Binder Variants Against a Streptomyces Helicase-Associated Domain

The starting design is a 91-residue minibinder that rests its second and third helices against a largely helical surface of a Streptomyces helicase-associated domain-containing protein. All structures and binding effects described here come from computation, and none has been measured in a laboratory.

Target sequence: MKGSGPFLRGLAALQQYAQREGHVRVPRQWTEHLPTASTGAAGAAEGGGDVSAVRLGVWLSNTRQRRENLTGEQRQALAALGVDWAA

Starting binder: KKKKKKKKEEEEEEEDGEVDAEDVLKLIVKAAKKIKKKYGRSPEGRKKAQKAFNKILQSILTIYLNHNDNGNDGKITKKDIKREIKKKLNS

Structure prediction before any mutation:
């Protein structure tokens, strides 16, 4: 029931990429940076890595590999962004 | 099987409770459907729909992720998200 938080973070990174690049063909090694609420460097849980950074290429690839486990809402959101395999 | 209490399970959490990630996702999908209806099915309409959806999604996720990840200084509710969606659809 609570698996959607990390998905929303990946979705936000994908949306930001798509808005900037005009497509959703994300290179596999791509890292996308999301704005933080306070722009503080403390957003990264102190050593847990950069919380504003999303490995979007890997995230999208992994999401595709486990697409049979996505909910209908998750699929529809991806499809609305132009992710063809989600439709 | 019909307990007639199923509507009691829809407490104020439905609208005035703090929104969680699943709720936000559902609202995003609803917005996508409204956008498709608003702009139609033509190739031109679909292009406009995608632009509108990107704008709405950016706004909602920025509000939700920044607030949720930064703690709970105030509550973000389904009403707040719905209001933002309606605002972006009409602008």
């Amino acid at each position: 029931m609570k698996g959607s938080g990390p998905f929303l973070r990946g979705l936000a990174a994908l949306q930001q990429y798509a808005q900037r690049e005009g497509h959703v063909r994300v290179p596999r090694q791509w890292t996308e940076h999301l704005p933080t609420a306070s722009t503080g460097a403390a957003g990264a849980a102190e050593g847990g890595g950069d919380v504003s950074a999303v490995r979007l290429g890997v995230w999208l690839s992994n999401t595709r590999q486990r697409r049979e486990n996505l909910t209908g809402e998750q699929r529809q959101a991806l499809a609305a962004l132009g992710v063809d395999w989600a439709a | 099987k019909k307990k007639k209490k199923k509507k009691k399970e829809e407490e104020e959490e439905e609208e005035d409770g703090e929104v969680d990630a699943e709720d936000v996702l559902k609202l995003i999908v609803k917005a996508a459907k409204k956008i498709k209806k608003k702009y139609g099915r033509s190739p031109e309409g679909r292009k406009k729909a995608q632009k509108a959806f990107n704008k709405i999604l950016q706004s909602i996720l920025t509000i939700y992720l920044n607030h949720n990840d930064n703690g709970n200084d105030g509550k973000i509710t389904k009403k707040d998200i719905k209001r933002e969606i309606k605002k972006k659809l009409n602008s």

From binder helix 2, A21, V24 and L25 gather around target L8, while L25, K26 and V29 meet target E73. From helix 3, F53 lies against target A80 and L81, L57 against L11, Q15 and L81, and L61 and Y64 against L8. Binder Q50, N54 and Q58 hydrogen-bond to target L81's backbone, Q15 and Q19, respectively. Each variant is built on and compared with the best design so far, called the parent sequence. Replacements always refer to the binder.

1. What does N66->M, in helix 3, do? Predicted binding stays about the same. Asparagine only grazes target P35, T36 and A37, whereas methionine packs against them. Added contact with this loop region seems to count for little, and the replacement is not kept.

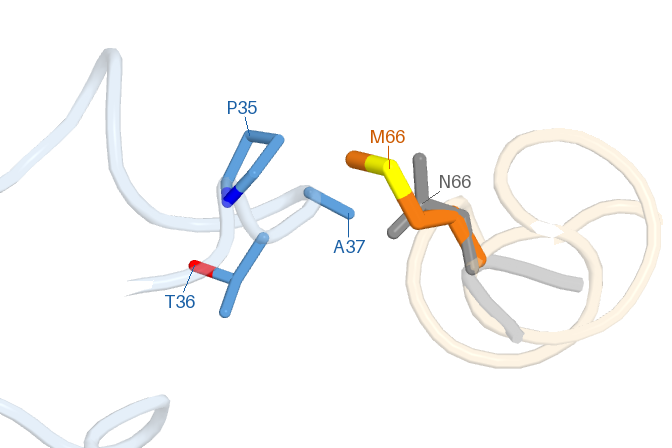
N66->M beside target P35, T36 and A37, with the old side chain in gray, the new one in orange and target residues in blue. Only one of the repeated predictions is pictured each time, with dashes for its possible hydrogen bonds; the text goes by what most predictions agree on, which may be fewer bonds.

2. How does A32->P, in helix 2, fare? It is predicted to impair binding and is dropped. Both residues just brush target A80, so the contacts do not explain the loss. Proline lacks the backbone NH that a helix uses for hydrogen bonding, and may distort this one.

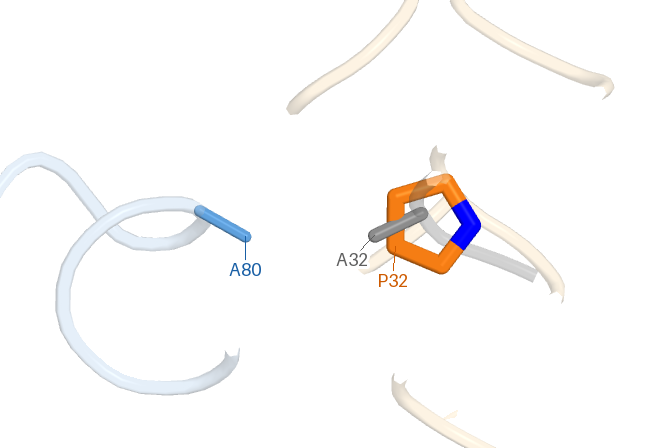
A32->P near target A80.

3. What follows from Y64->F, in helix 3? The modelled interaction is essentially unchanged, so tyrosine stays. Either ring packs against target L8, suggesting that the hydroxyl adds little. Binder Q50 loses its hydrogen bond to the backbone of target L81 without an evident net cost.

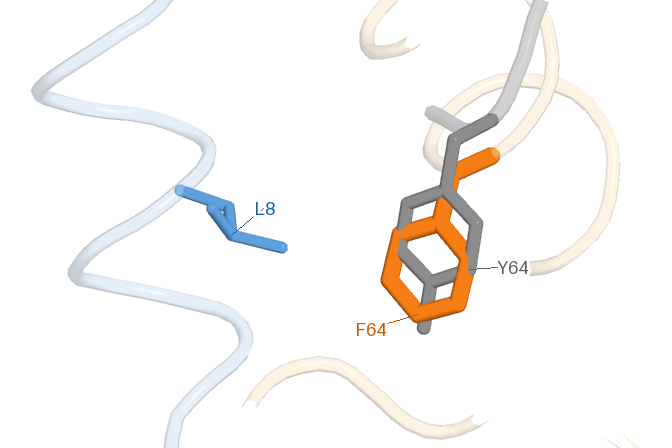
Y64->F next to target L8.

4. What is the effect of L25->M, in helix 2? It is predicted to improve binding, and the variant becomes the parent sequence. Methionine meets the same target residues as leucine, F7, L8, E73 and Q74, but its flexible, unbranched chain may fit among them more comfortably. Elsewhere, binder N54 trades its backbone hydrogen bond to target Q15 for side-chain bonds and packing, while binder A21 loses contact with target L8, and binder K26 with target E73.

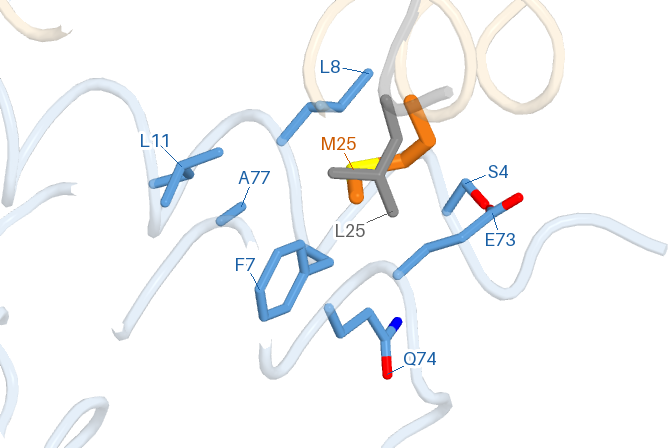
L25->M among target residues including F7, L8, E73 and Q74.

5. Does N72->G, in a binder loop, matter? Predicted binding hardly moves. Neither residue has a lasting contact with the target, which probably explains why, and asparagine remains.

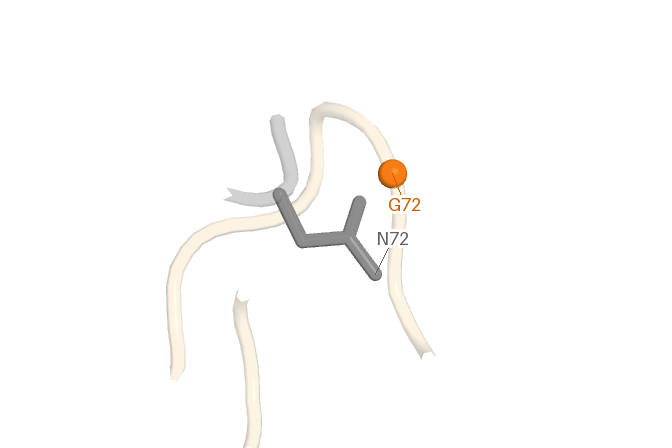
N72->G, with the old binder laid onto the new pose and no target residue close enough to draw.

6. How does E22->D, in helix 2, compare? It comes out level in the prediction and is not adopted. Glutamate scarcely reaches target S4, while the shorter aspartate hydrogen-bonds to it, and binder N66 gains packing on target A37. A bond at the rim may do little more than replace one to water.

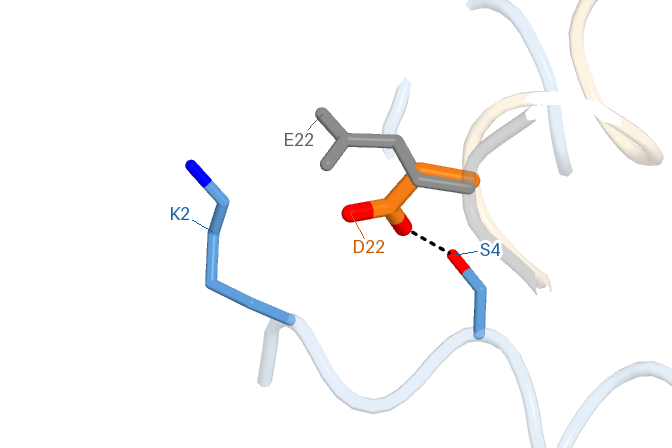
E22->D near target K2 and S4.

7. What happens with F53->L, in helix 3? Predicted binding is much weaker, and phenylalanine stays. Its ring covers target A80 and L81, whereas leucine reaches only A80. Binder Q50 shifts its hydrogen bond from the backbone of target L81 to that of A80, and binder N54 loses its bonds to target Q15. The broad ring probably both buries nonpolar surface and holds helix 3 in position.

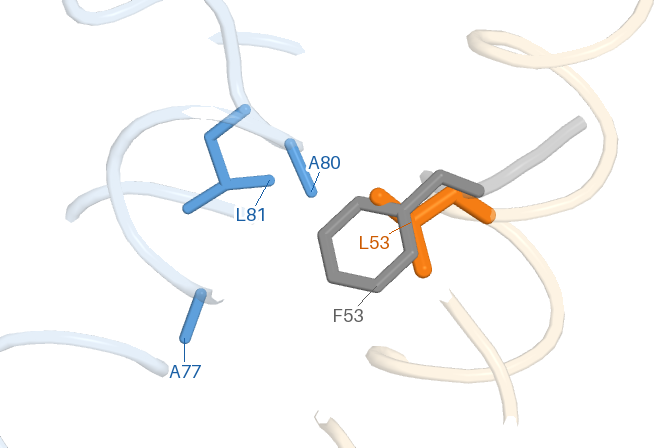
F53->L facing target A77, A80 and L81.

8. What comes of D69->E, in helix 3? The modelled interaction is about as strong as before, so the parent sequence stands. Aspartate has no persistent target contact, while the longer glutamate forms a salt bridge with target R9. Such pairs often yield little when exposed to water, which may be the case here.

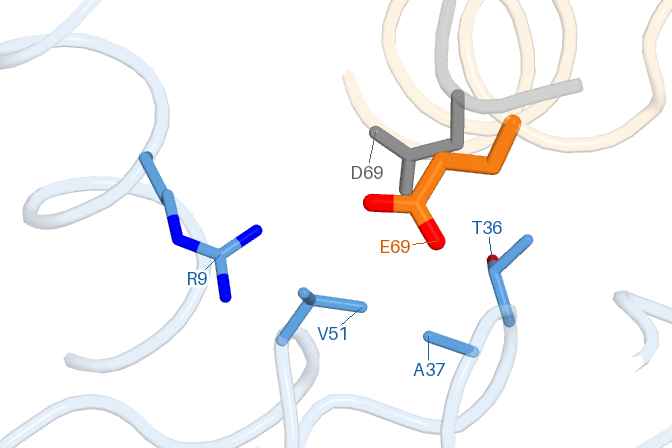
D69->E with target R9, T36, A37 and V51.

9. How do M25->K and V29->L in helix 2 fare with F53->I and N70->Y in helix 3? The variant comes out far behind in the prediction and is discarded. No reliable bound arrangement emerges, so its contacts cannot be read. Plausible causes include placing a charge against target F7 and L8, and removing the ring that covers target L81, but these are not separated.

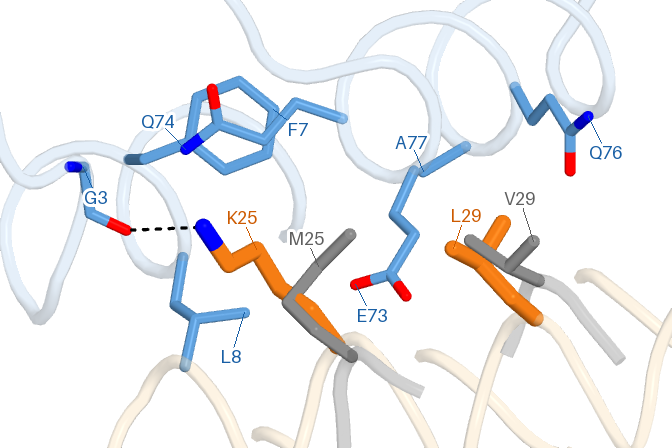
M25->K and V29->L near target F7, L8, E73 and Q76.

10. What does Q58->M, in helix 3, bring? It is predicted to diminish binding sharply and is not kept. Methionine still packs against target Q15 but loses glutamine's hydrogen bond to target Q19. Binder N54 also loses its bonds to Q15 and its packing on Q19. A long nonpolar chain here may disturb the neighboring polar contacts without supplying a substitute.

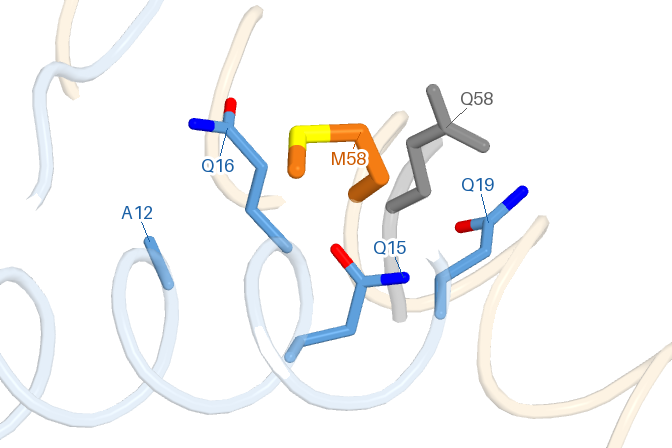
Q58->M beside target A12, Q15, Q16 and Q19.

11. What results from V29->A in helix 2 with N54->I, Q58->G and D69->E in helix 3? Predicted binding is stronger, and all four enter the parent sequence. Binder I54 gives up asparagine's side-chain hydrogen bonds, but bonds to target Q15 through its backbone and packs against A18, Q19 and L81. Binder G58 only skims target Q15, so the old bond from position 58 to Q19 is dispensable in this setting. Binder A29 still meets target E73 and Q76, and E69 has no stable contact.

Binder K33 and F53 gain packing on target Q76 and A77, respectively, while binder M25 and L61 lose it on L8 and L11. Smaller side chains at 29 and 58 may let the helices settle differently, though no single replacement can be credited.

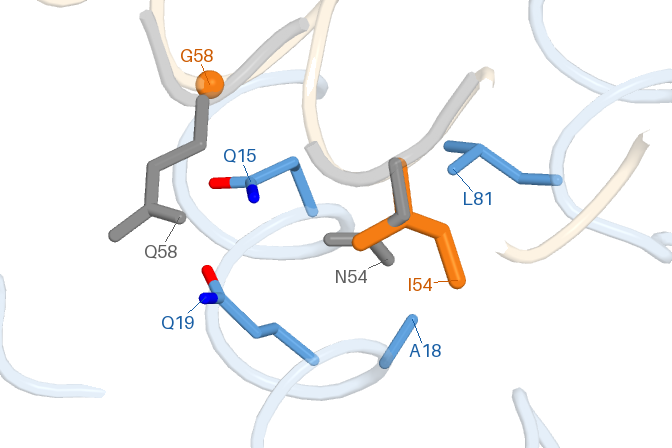
N54->I and Q58->G opposite target Q15, A18, Q19 and L81.

12. What about E22->Q in helix 2 with I54->V, L57->I and Y64->H in helix 3? The modelled interaction gets much weaker, and the variant is set aside. Binder V54 lacks isoleucine's packing on target A18 and L81, binder I57 keeps target Q15 but loses L11 and L81, and binder H64 hardly reaches target L8. Position 22 remains marginal to target S4. Thinner nonpolar packing along helix 3 is a likely cause, although its parts cannot be weighed separately.

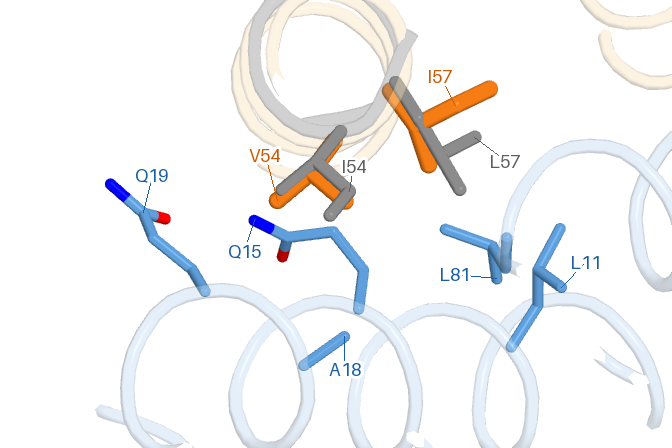
I54->V and L57->I with target L11, Q15, A18, Q19 and L81.

13. How does A29->I in helix 2 perform with L57->F, T62->A and Y64->F in helix 3? The combination is predicted to impair binding severely and is dropped. Binder I29 adds contact with target A77 and binder F57 with target L8, but binder F64 leaves L8, and position 62 stays out of contact. Binder M25 gains target L11 and loses E73, while binder K33 and F53 lose target Q76 and A77. The bulkier residues at 29 and 57 may crowd the interface and displace their neighbors.

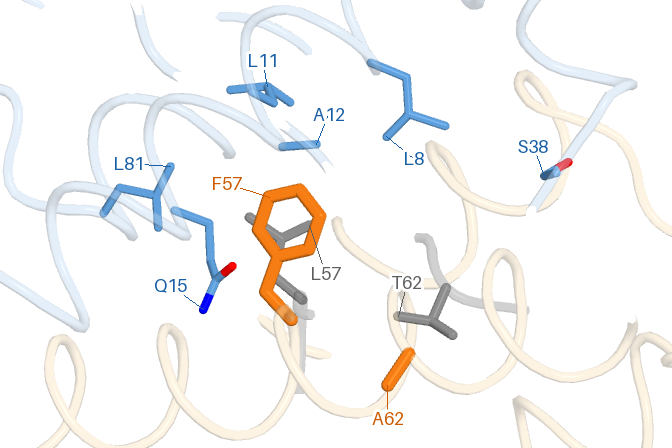
L57->F and T62->A with target residues including L8, L11, Q15 and L81.

14. What follows from V24->E and K33->A in helix 2 with F53->W and N66->V in helix 3? Predicted binding is far weaker, so none is retained. Binder E24 sets a charge against nonpolar target L8, binder A33 largely withdraws from target Q76, and binder W53 keeps target A80 and L81 but loses A77. Binder V66 packs on target A37 in place of a hydrogen bond to the backbone of S38, and binder L61 regains target L11. The charge and the larger ring are both plausible causes, but neither is tested alone.

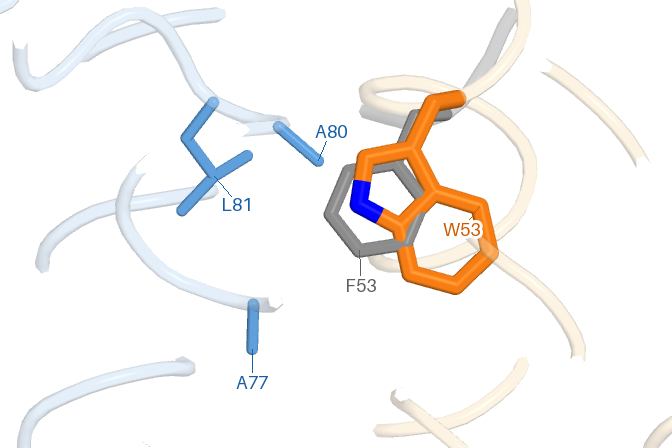
F53->W against target A77, A80 and L81.

15. What is the effect of V24->M, in helix 2? It is predicted to boost binding and is carried into the parent sequence. Methionine packs against target L8, as valine does, and neighboring binder M25 recovers its own contact with L8. The longer nonpolar chain probably helps enclose this leucine more fully.

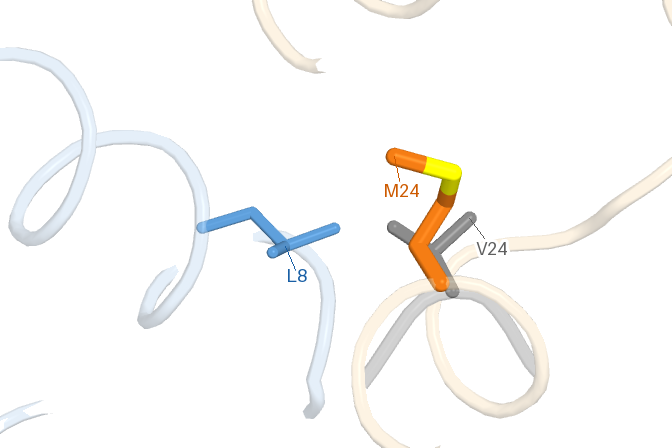
V24->M beside target L8.

16. Does P43->K, in helix 3, make a difference? The variant is about even with the parent sequence in the prediction, and proline stays. Neither residue engages the target consistently, so a neutral result is unsurprising.

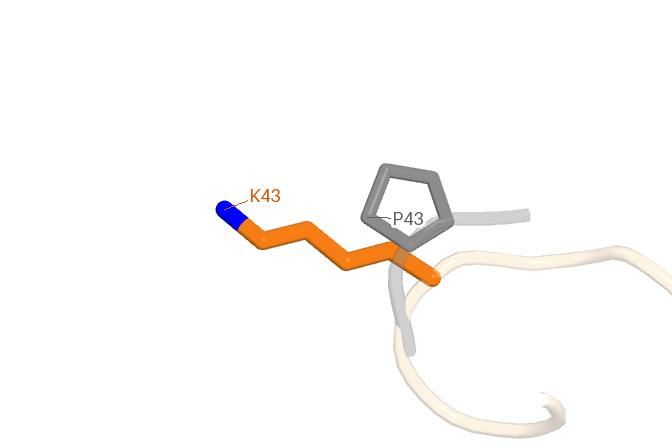
P43->K, with no target residue near enough to be shown.

17. How does K26->R, in helix 2, turn out? Predicted binding is much the same, and lysine remains. Both positively charged side chains merely brush target E73, and neither forms a salt bridge with it.

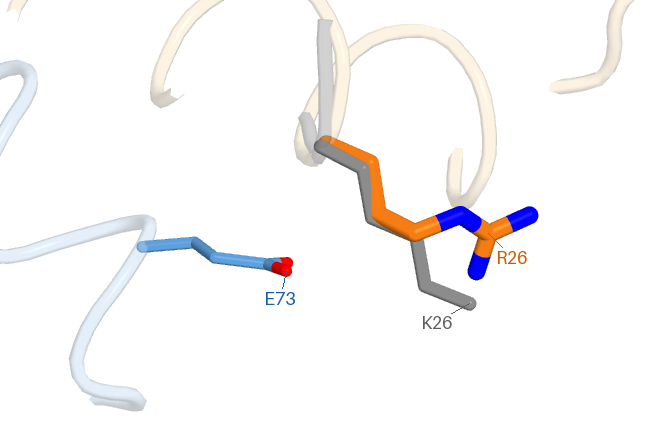
K26->R near target E73.

18. What comes of combining K2->I in a loop, A29->M in helix 2, and I54->S and E69->H in helix 3? The modelled interaction weakens greatly, and the variant is rejected. Binder S54 gains a hydrogen bond to target Q19 but loses isoleucine's packing on Q15, A18 and Q19. Binder H69 only grazes target T36, whereas E69 packs on A37 in the current parent sequence. Binder position 2 stays clear of the target, M29 keeps target E73 and Q76, and L61 gains target L8 and L11. Lost packing may contribute, but no individual cause is isolated.

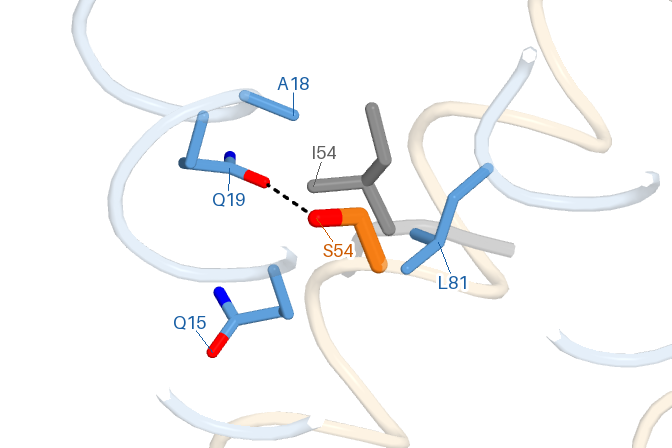
I54->S facing target Q15, A18, Q19 and L81.

19. How do A29->L, A32->L and K33->I in helix 2 fare with I54->A in helix 3? Predicted binding is roughly unchanged, so the parent sequence holds. Binder L29 keeps target E73 and Q76, binder L32 turns glancing contacts with target Q76 and A80 into packing, and binder I33 loses its slight touch on Q76. Binder A54 packs only on target Q19, and its backbone hydrogen bond moves there from Q15. Binder L61 gains target L8 and L11. Gains may offset losses, and isoleucine at 54 is evidently not essential in every setting.

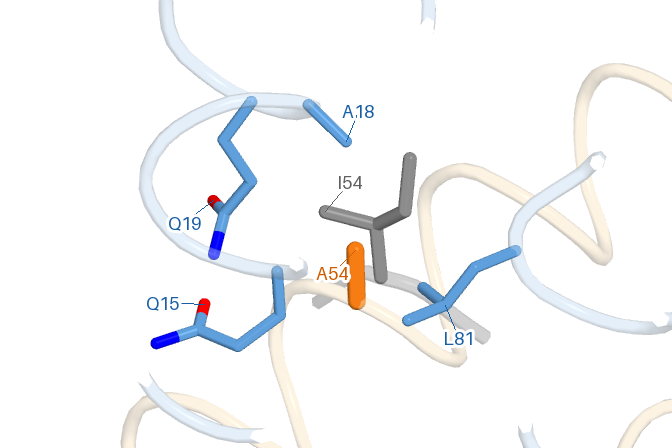
I54->A opposite target Q15, A18, Q19 and L81.

The best design overall is variant 15, which carries V24->M, L25->M, V29->A, N54->I, Q58->G and D69->E. Its predicted binding is far stronger than that of the starting design, and its interface is modelled with confidence.

Final binder: KKKKKKKKEEEEEEEDGEVDAEDMMKLIAKAAKKIKKKYGRSPEGRKKAQKAFIKILGSILTIYLNHNENGNDGKITKKDIKREIKKKLNS

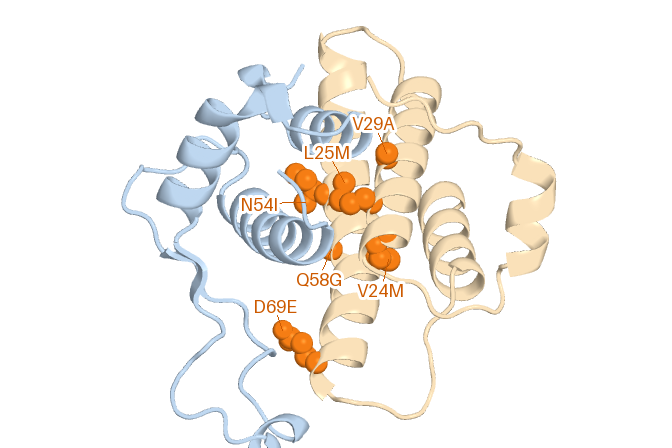
The whole final complex, with the target in pale blue, the binder in pale orange and side chains that differ from the start as orange spheres.

The predictions favor well-fitted nonpolar packing on this target. Flexible methionines at binder positions 24 and 25 suit target L8 and its surroundings, and each is supported by a single replacement. Binder F53 covers target A77, A80 and L81, and binder L57 spans target L11, Q15 and L81. Binder position 64 accepts tyrosine or phenylalanine against target L8. Isoleucine at 54 and glycine at 58, facing target Q15 and Q19, are favored as part of a group with alanine at 29, though other combinations can do about as well.

The predictions argue against proline at binder position 32, leucine at 53 and methionine at 58 beside N54. With less certainty, since they appear only in combinations, they also disfavor charges at 24 or 25, isoleucine or tryptophan at 53, and isoleucine or phenylalanine at 57. Extra contacts at the rim, from binder positions 22, 66 or 69, bring no clear predicted gain on their own.